An arginine on a helix of the target, a type II toxin-antitoxin system HicA family toxin, offers a binder both a positive charge and a long side chain to pack against. Beside it, a methionine and an isoleucine form a nonpolar patch.

The target sequence is MAPNSKKITPIRYQTLVKVFELEGFMVVRQKGDHLILTKPGVNRPVVIKTSPGEVPVTHIMTNLKTAGINRERYFELLSQL

The starting design, a 92-residue minibinder, is MIYILKLVRRESGTFRAELKDENGNLVEFSRVLPSVREDFRSIVNLFDGMSDREELEDYAEDAVEYFKRYRGWDAELVKKSDDEFLLIFRER

Co-folded model of the target and the binder:
């Protein structure tokens, strides 16, 4: 199989929230322009900044690490949207 | 400005991530250019402690592409060995 050439790119924060919701996270609180998402069994919350509207790739990567979502799973979830 | 993210596998099997200047000195985040400080903090935190080399390489390519496309920097990934990588970032 050829190497996967997909790259993580900036996406709208609403799309990223939906990705985490598919993986069982829930938005539990909003503090200003930050959405706080939690999932049972995950020790740390995922925090998604809603301004300026798109989430930088570097934040997406750290959010995935916090959530225990590997890169392949991220693309699978994203494809369902 | 030039930043080098050095990724070297520890004996424990996880990578250590260190941000350095072009002279090889560790860079404190407070001294990173403000426009990219959060980016560098994020990728150092991402890579530090990562163990899967293939996953590390994939994320490294993502980081390089992001800086090139969305920050206007030059960036490249240099593989020194299976256990040592450099991400080199150059302000245009």
């Amino acid at each position: 199989m050829a190497p996967n050439s997909k790259k993580i790119t900036p996406i709208r924060y609403q799309t990223l929230v939906k990705v985490f919701e598919l993986e069982g996270f829930m938005v539990v609180r909003q503090k200003g322009d930050h959405l706080i998402l939690t999932k049972p069994g995950v020790n740390r919350p995922v925090v998604i900044k809603t301004s300026p509207g798109e989430v930088p790739v570097t934040h997406i990567m750290t959010n995935l690490k916090t959530a225990g979502i590997n890169r392949e799973r991220y693309f699978e979830l994203l494809s369902q949207l | 400005m030039i930043y080098i993210l050095k990724l070297v596998r520890r004996e424990s099997g996880t990578f250590r991530a260190e941000l350095k200047d072009e002279n090889g000195n560790l860079v404190e985040f407070s001294r990173v250019l403000p426009s990219v400080r959060e980016d560098f903090r994020s990728i150092v935190n991402l890579f530090d402690g990562m163990s899967d080399r293939e996953e590390l390489e994939d994320y490294a390519e993502d980081a390089v592409e992001y800086f090139k496309r969305y920050r206007g920097w030059d960036a490249e990934l240099v593989k020194k060995s299976d256990d040592e990588f450099l991400l080199i970032f150059r302000e245009r």

The binder's first helix lies along target T58, H59, M61 and K65, while the second reaches from target R71 past I8 and K7 to P10. All structures and effects on binding described here are computational predictions, not measurements.

## Variant 1: I43Y, Y59D, D62V

Introducing I43Y, Y59D and D62V lowers predicted binding. In the starting design, binder I43 rests on target T58, Y59 covers target I8, M61 and R71, and D62 bonds to R71 and the I8 backbone. The variant cannot be placed reliably, and no single replacement can be blamed.

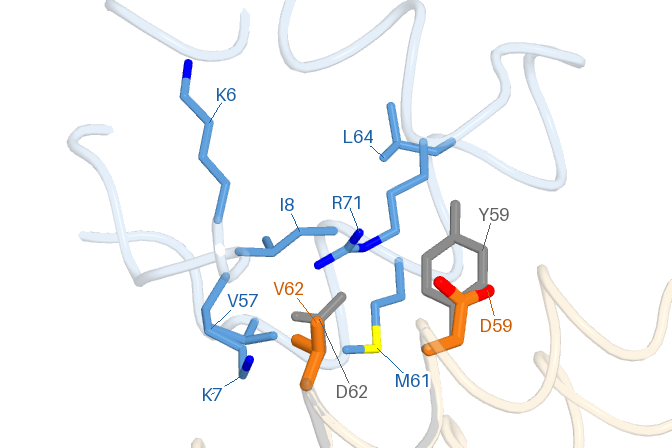
D62V and Y59D laid onto the earlier pose near target I8, M61 and R71, with old side chains gray, new ones orange and target residues blue. Here and below, any dashes link polar atoms that lie close in one sampled model; a bond that most other predictions lack is treated as absent in the text.

## Variant 2: E38P, D62A, Y66V

With E38P, D62A and Y66V, modelled binding comes out weaker than for the starting design. The original side chains meet target H59, the K7/I8/R71 region and P56 to T58, respectively. Proline may disturb the first helix, alanine cannot form a salt bridge and valine covers less surface than tyrosine, but the pose is uncertain and these effects cannot be separated.

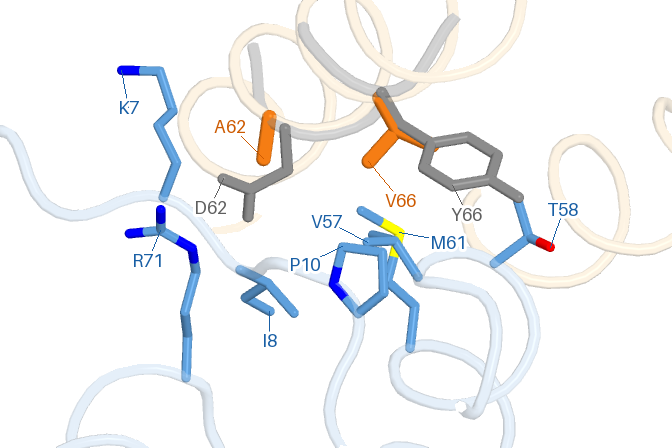
D62A and Y66V laid onto the earlier pose near target I8, V57, T58 and R71.

## Variant 3: Y59L

Y59L alone brings predicted binding down. The tyrosine, on the second helix, spans target I8, M61 and R71, whereas the leucine variant has no dependable pose. The smaller side chain may cover too little of the patch in this particular background. The starting sequence remains the working design.

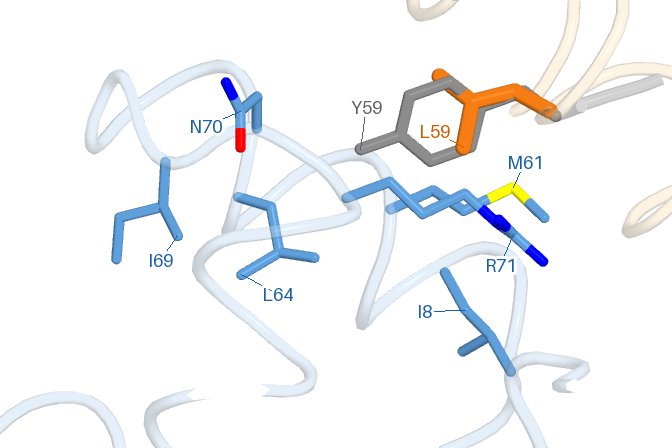
Y59L beside target I8, M61 and R71.

## Variant 4: D58Q

Introducing D58Q gives a large improvement in predicted binding. Glutamine gives up the aspartate's salt bridge to target R71 but still lies against it and also reaches target N4. Nearby on the second helix, binder E55 gains a hydrogen bond to the R71 backbone. The new contacts plausibly outweigh the lost charge pair here, and D58Q is carried forward.

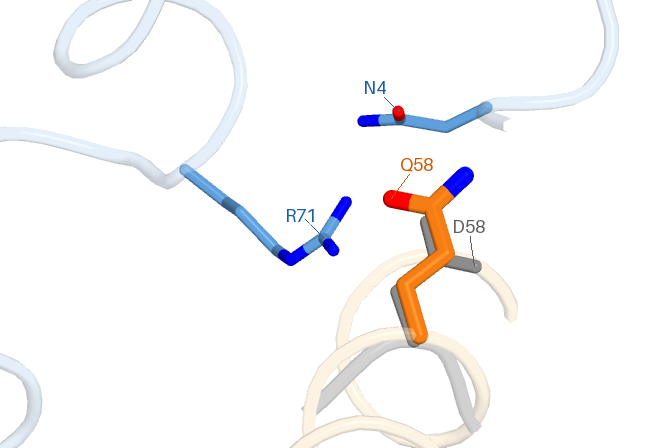
D58Q with target N4 and R71.

## Variant 5: Y70E

With Y70E, computed binding is far weaker than for the working design. The tyrosine, late in the second helix, rests on target P10, while glutamate finds no lasting partner. Aromatic rings stack well on proline, and a flexible, charged side chain is probably a poor substitute.

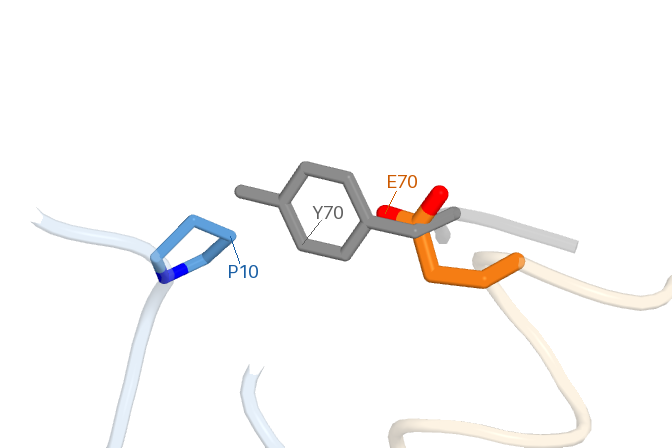
Y70E next to target P10.

## Variant 6: S42N

S42N, on the binder's first helix, moves predicted binding up. Serine touches only target T58, whereas asparagine reaches both T58 and T62. A somewhat longer polar side chain seems to suit these threonines, which lie about a helical turn apart. S42N joins the working design.

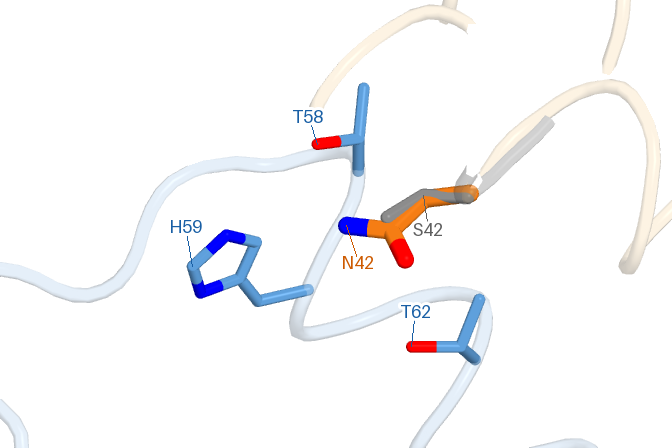
S42N facing target T58, H59 and T62.

## Variant 7: L46V

Introducing L46V improves modelled binding. Leucine lies against target M61 and K65, with a backbone hydrogen bond to the latter; valine sits on M61 and T62 instead. Binder N42 also exchanges its packing against T62 for a hydrogen bond. The compact side chain may let the first helix settle more favorably, and it is retained.

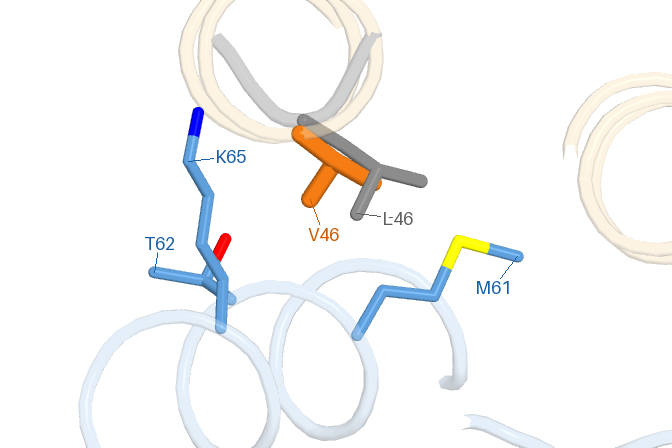
L46V among target M61, T62 and K65.

## Variant 8: E61D

With E61D, expected binding is about equal to that of the working design. The second-helix glutamate forms a salt bridge with target K7, which the shorter aspartate only grazes. That charge pair appears to contribute little, and E61 stays.

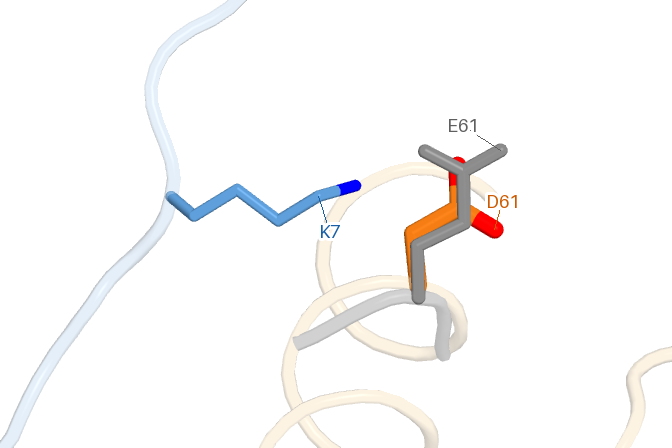
E61D near target K7.

## Variant 9: Q58D, Y59L, E65D

Q58D, Y59L and E65D, all on the second helix, together raise predicted binding. Position 58 loses hydrogen bonds to target N4 and R71 but still leans on R71. L59 keeps target M61 and R71 while releasing I8, and D65 meets target K7 where E65 had no stable contact.

Elsewhere, binder F47 gains contact with M61 as D62 loses it, V46 makes a backbone hydrogen bond to target K65, and E55 reaches target N70. Since Y59L alone was unfavorable and Q58D reverses an earlier gain, these effects seem to depend on the surrounding sequence. All three are carried forward, with none credited individually.

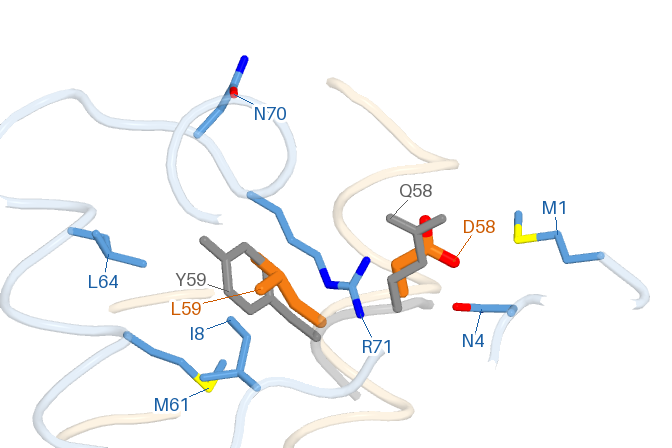
Y59L and Q58D with target N4, I8, M61 and R71.

## Variant 10: D62W

Introducing D62W causes a steep decline in predicted binding. The aspartate lies against target K7 and I8, hydrogen bonds to the I8 backbone and pairs with target R71. Tryptophan is bulky and uncharged, so it probably cannot link these segments, although the variant yields no trustworthy pose to inspect.

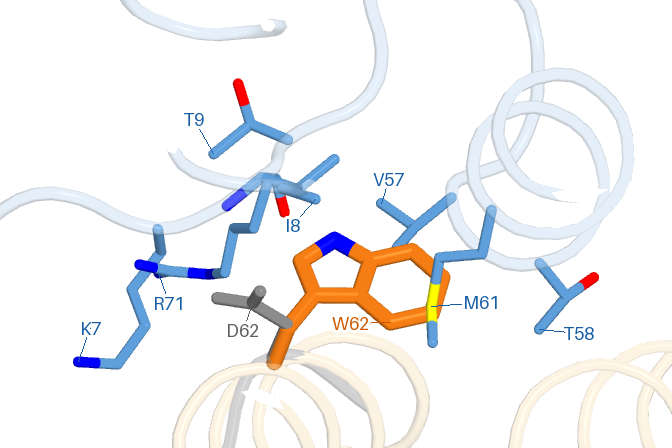
D62W laid onto the earlier pose near target K7, I8 and R71.

## Variant 11: K6E

With K6E, modelled binding comes out level with the working design. This position on the binder's first strand has no persistent target contact with either side chain, which likely explains why the charge reversal is tolerated. It is not adopted.

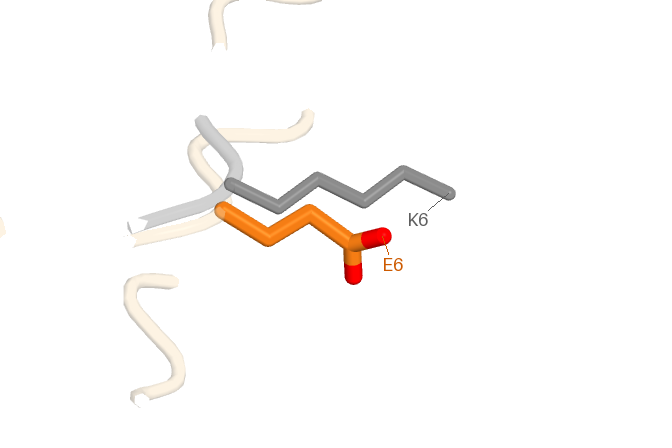
K6E on the binder, with no target residue close enough to draw.

## Variant 12: R16E

R16E, on the binder's second strand, leaves predicted binding flat. Neither side chain engages the target steadily. Binder Y66 loses a contact with target P10 at no evident cost, and the working design keeps R16.

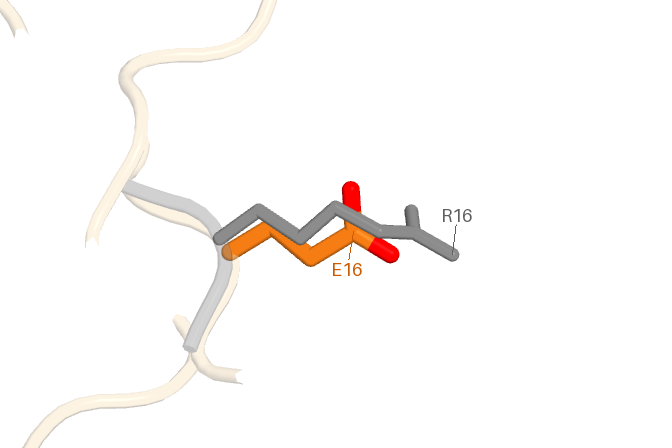
R16E on the binder, with no target residue within drawing range.

## Variant 13: Y70H

Introducing Y70H produces no appreciable shift in computed binding. Histidine rests on target P10 as tyrosine does. Set beside the large loss with glutamate, this suggests that a flat ring against the proline is what matters. Y70 remains.

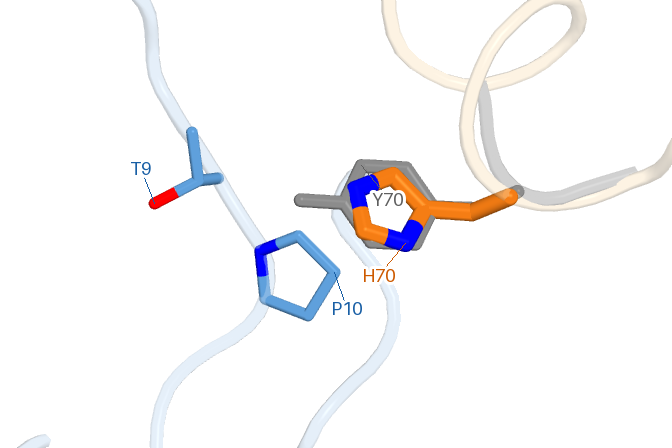
Y70H beside target T9 and P10.

## Variant 14: D58G

With D58G, predicted binding roughly matches the working design. Aspartate leans on target R71, while glycine scarcely reaches it. The aspartate therefore seems to add little, consistent with the earlier gain when glutamine took its place. Glycine is not carried forward.

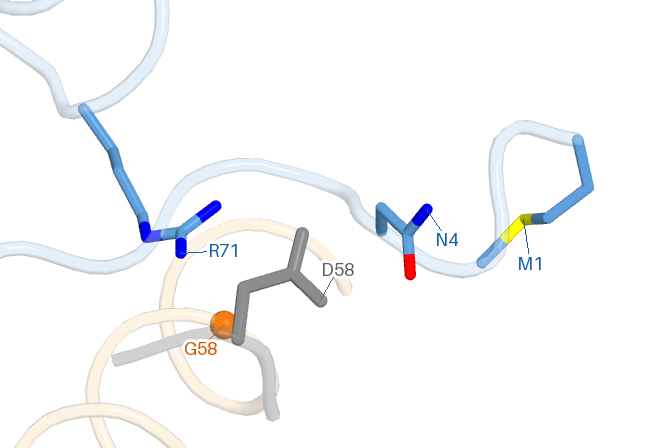
D58G with target M1, N4 and R71.

## Variant 15: E38R

E38R, on the first helix, holds modelled binding steady. Both side chains lie against target H59. Arginine brings a like charge near target K49, while binder N42 gains a hydrogen bond to target T58. These effects may cancel or may both be small, and E38 is kept.

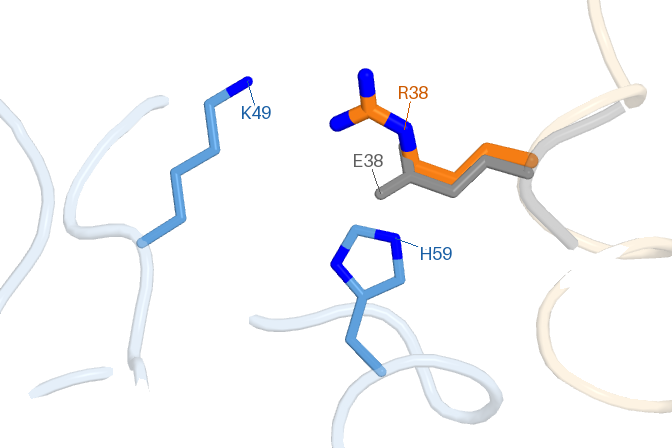
E38R near target K49 and H59.

## Variant 16: E55R

Introducing E55R sharply reduces predicted binding. Glutamate contacts target N70 and R71 and hydrogen bonds to the R71 backbone; arginine keeps only N70. Binder D58 also ends up near the like-charged target E72. Loss of the backbone bond and an added positive charge near R71 are likely causes, and E55 stays.

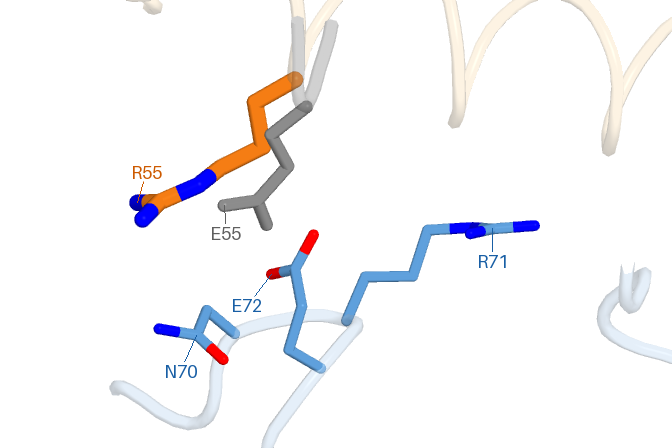
E55R with target N70, R71 and E72.

## Variant 17: D48E

With D48E, expected binding is about the same as for the working design. Either residue in this binder loop makes a backbone hydrogen bond to target K65, an interaction that should depend little on side-chain length. D48 is retained.

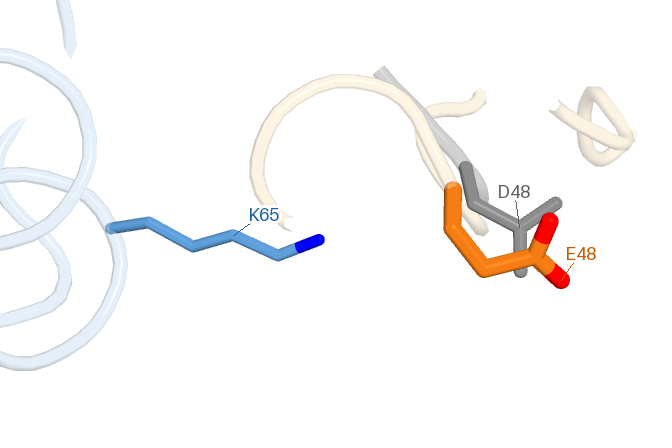
D48E beside target K65.

## The resulting design

The best design overall is variant 9, with the sequence MIYILKLVRRESGTFRAELKDENGNLVEFSRVLPSVREDFRNIVNVFDGMSDREELEDLAEDAVDYFKRYRGWDAELVKKSDDEFLLIFRER

It differs from the start by S42N, L46V, Y59L and E65D. Its predicted binding is far stronger, and its interface is modelled with confidence.

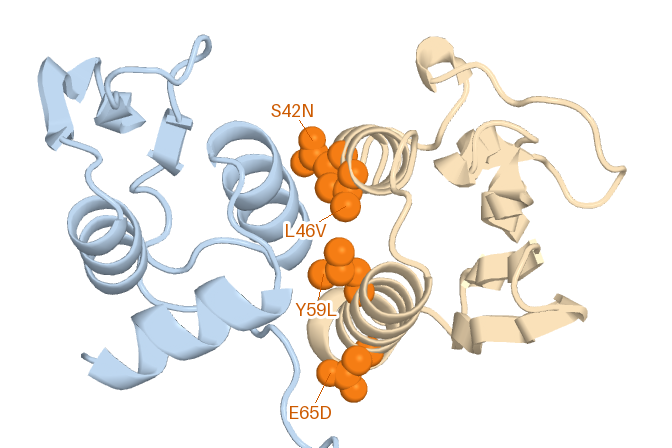
The whole final complex, with the target pale blue, the binder pale orange and side chains that differ from the start as orange spheres.

The predictions favor a binder whose second helix carries acidic side chains at 55 and 62, the first bonding to the backbone of target R71 and the second linking that arginine's charge to the backbone of target I8. They also favor a ring at binder 70, tyrosine or histidine, against target P10. On the first helix, asparagine at 42 and a compact valine at 46 suit the surface formed by target T58, M61 and T62. Binder F47 and L59 add nonpolar cover over M61, and D39, I43 and Y66 surround T58, although no variant isolates a benefit from these.

The preferred residues at binder 58 and 59 appear to depend on context, while 38, 48, 61 and the strand positions 6 and 16 tolerate the replacements tried. The changes to avoid, according to the predictions, are a positive charge at 55, a bulky uncharged residue at 62 and an acid in place of the ring at 70.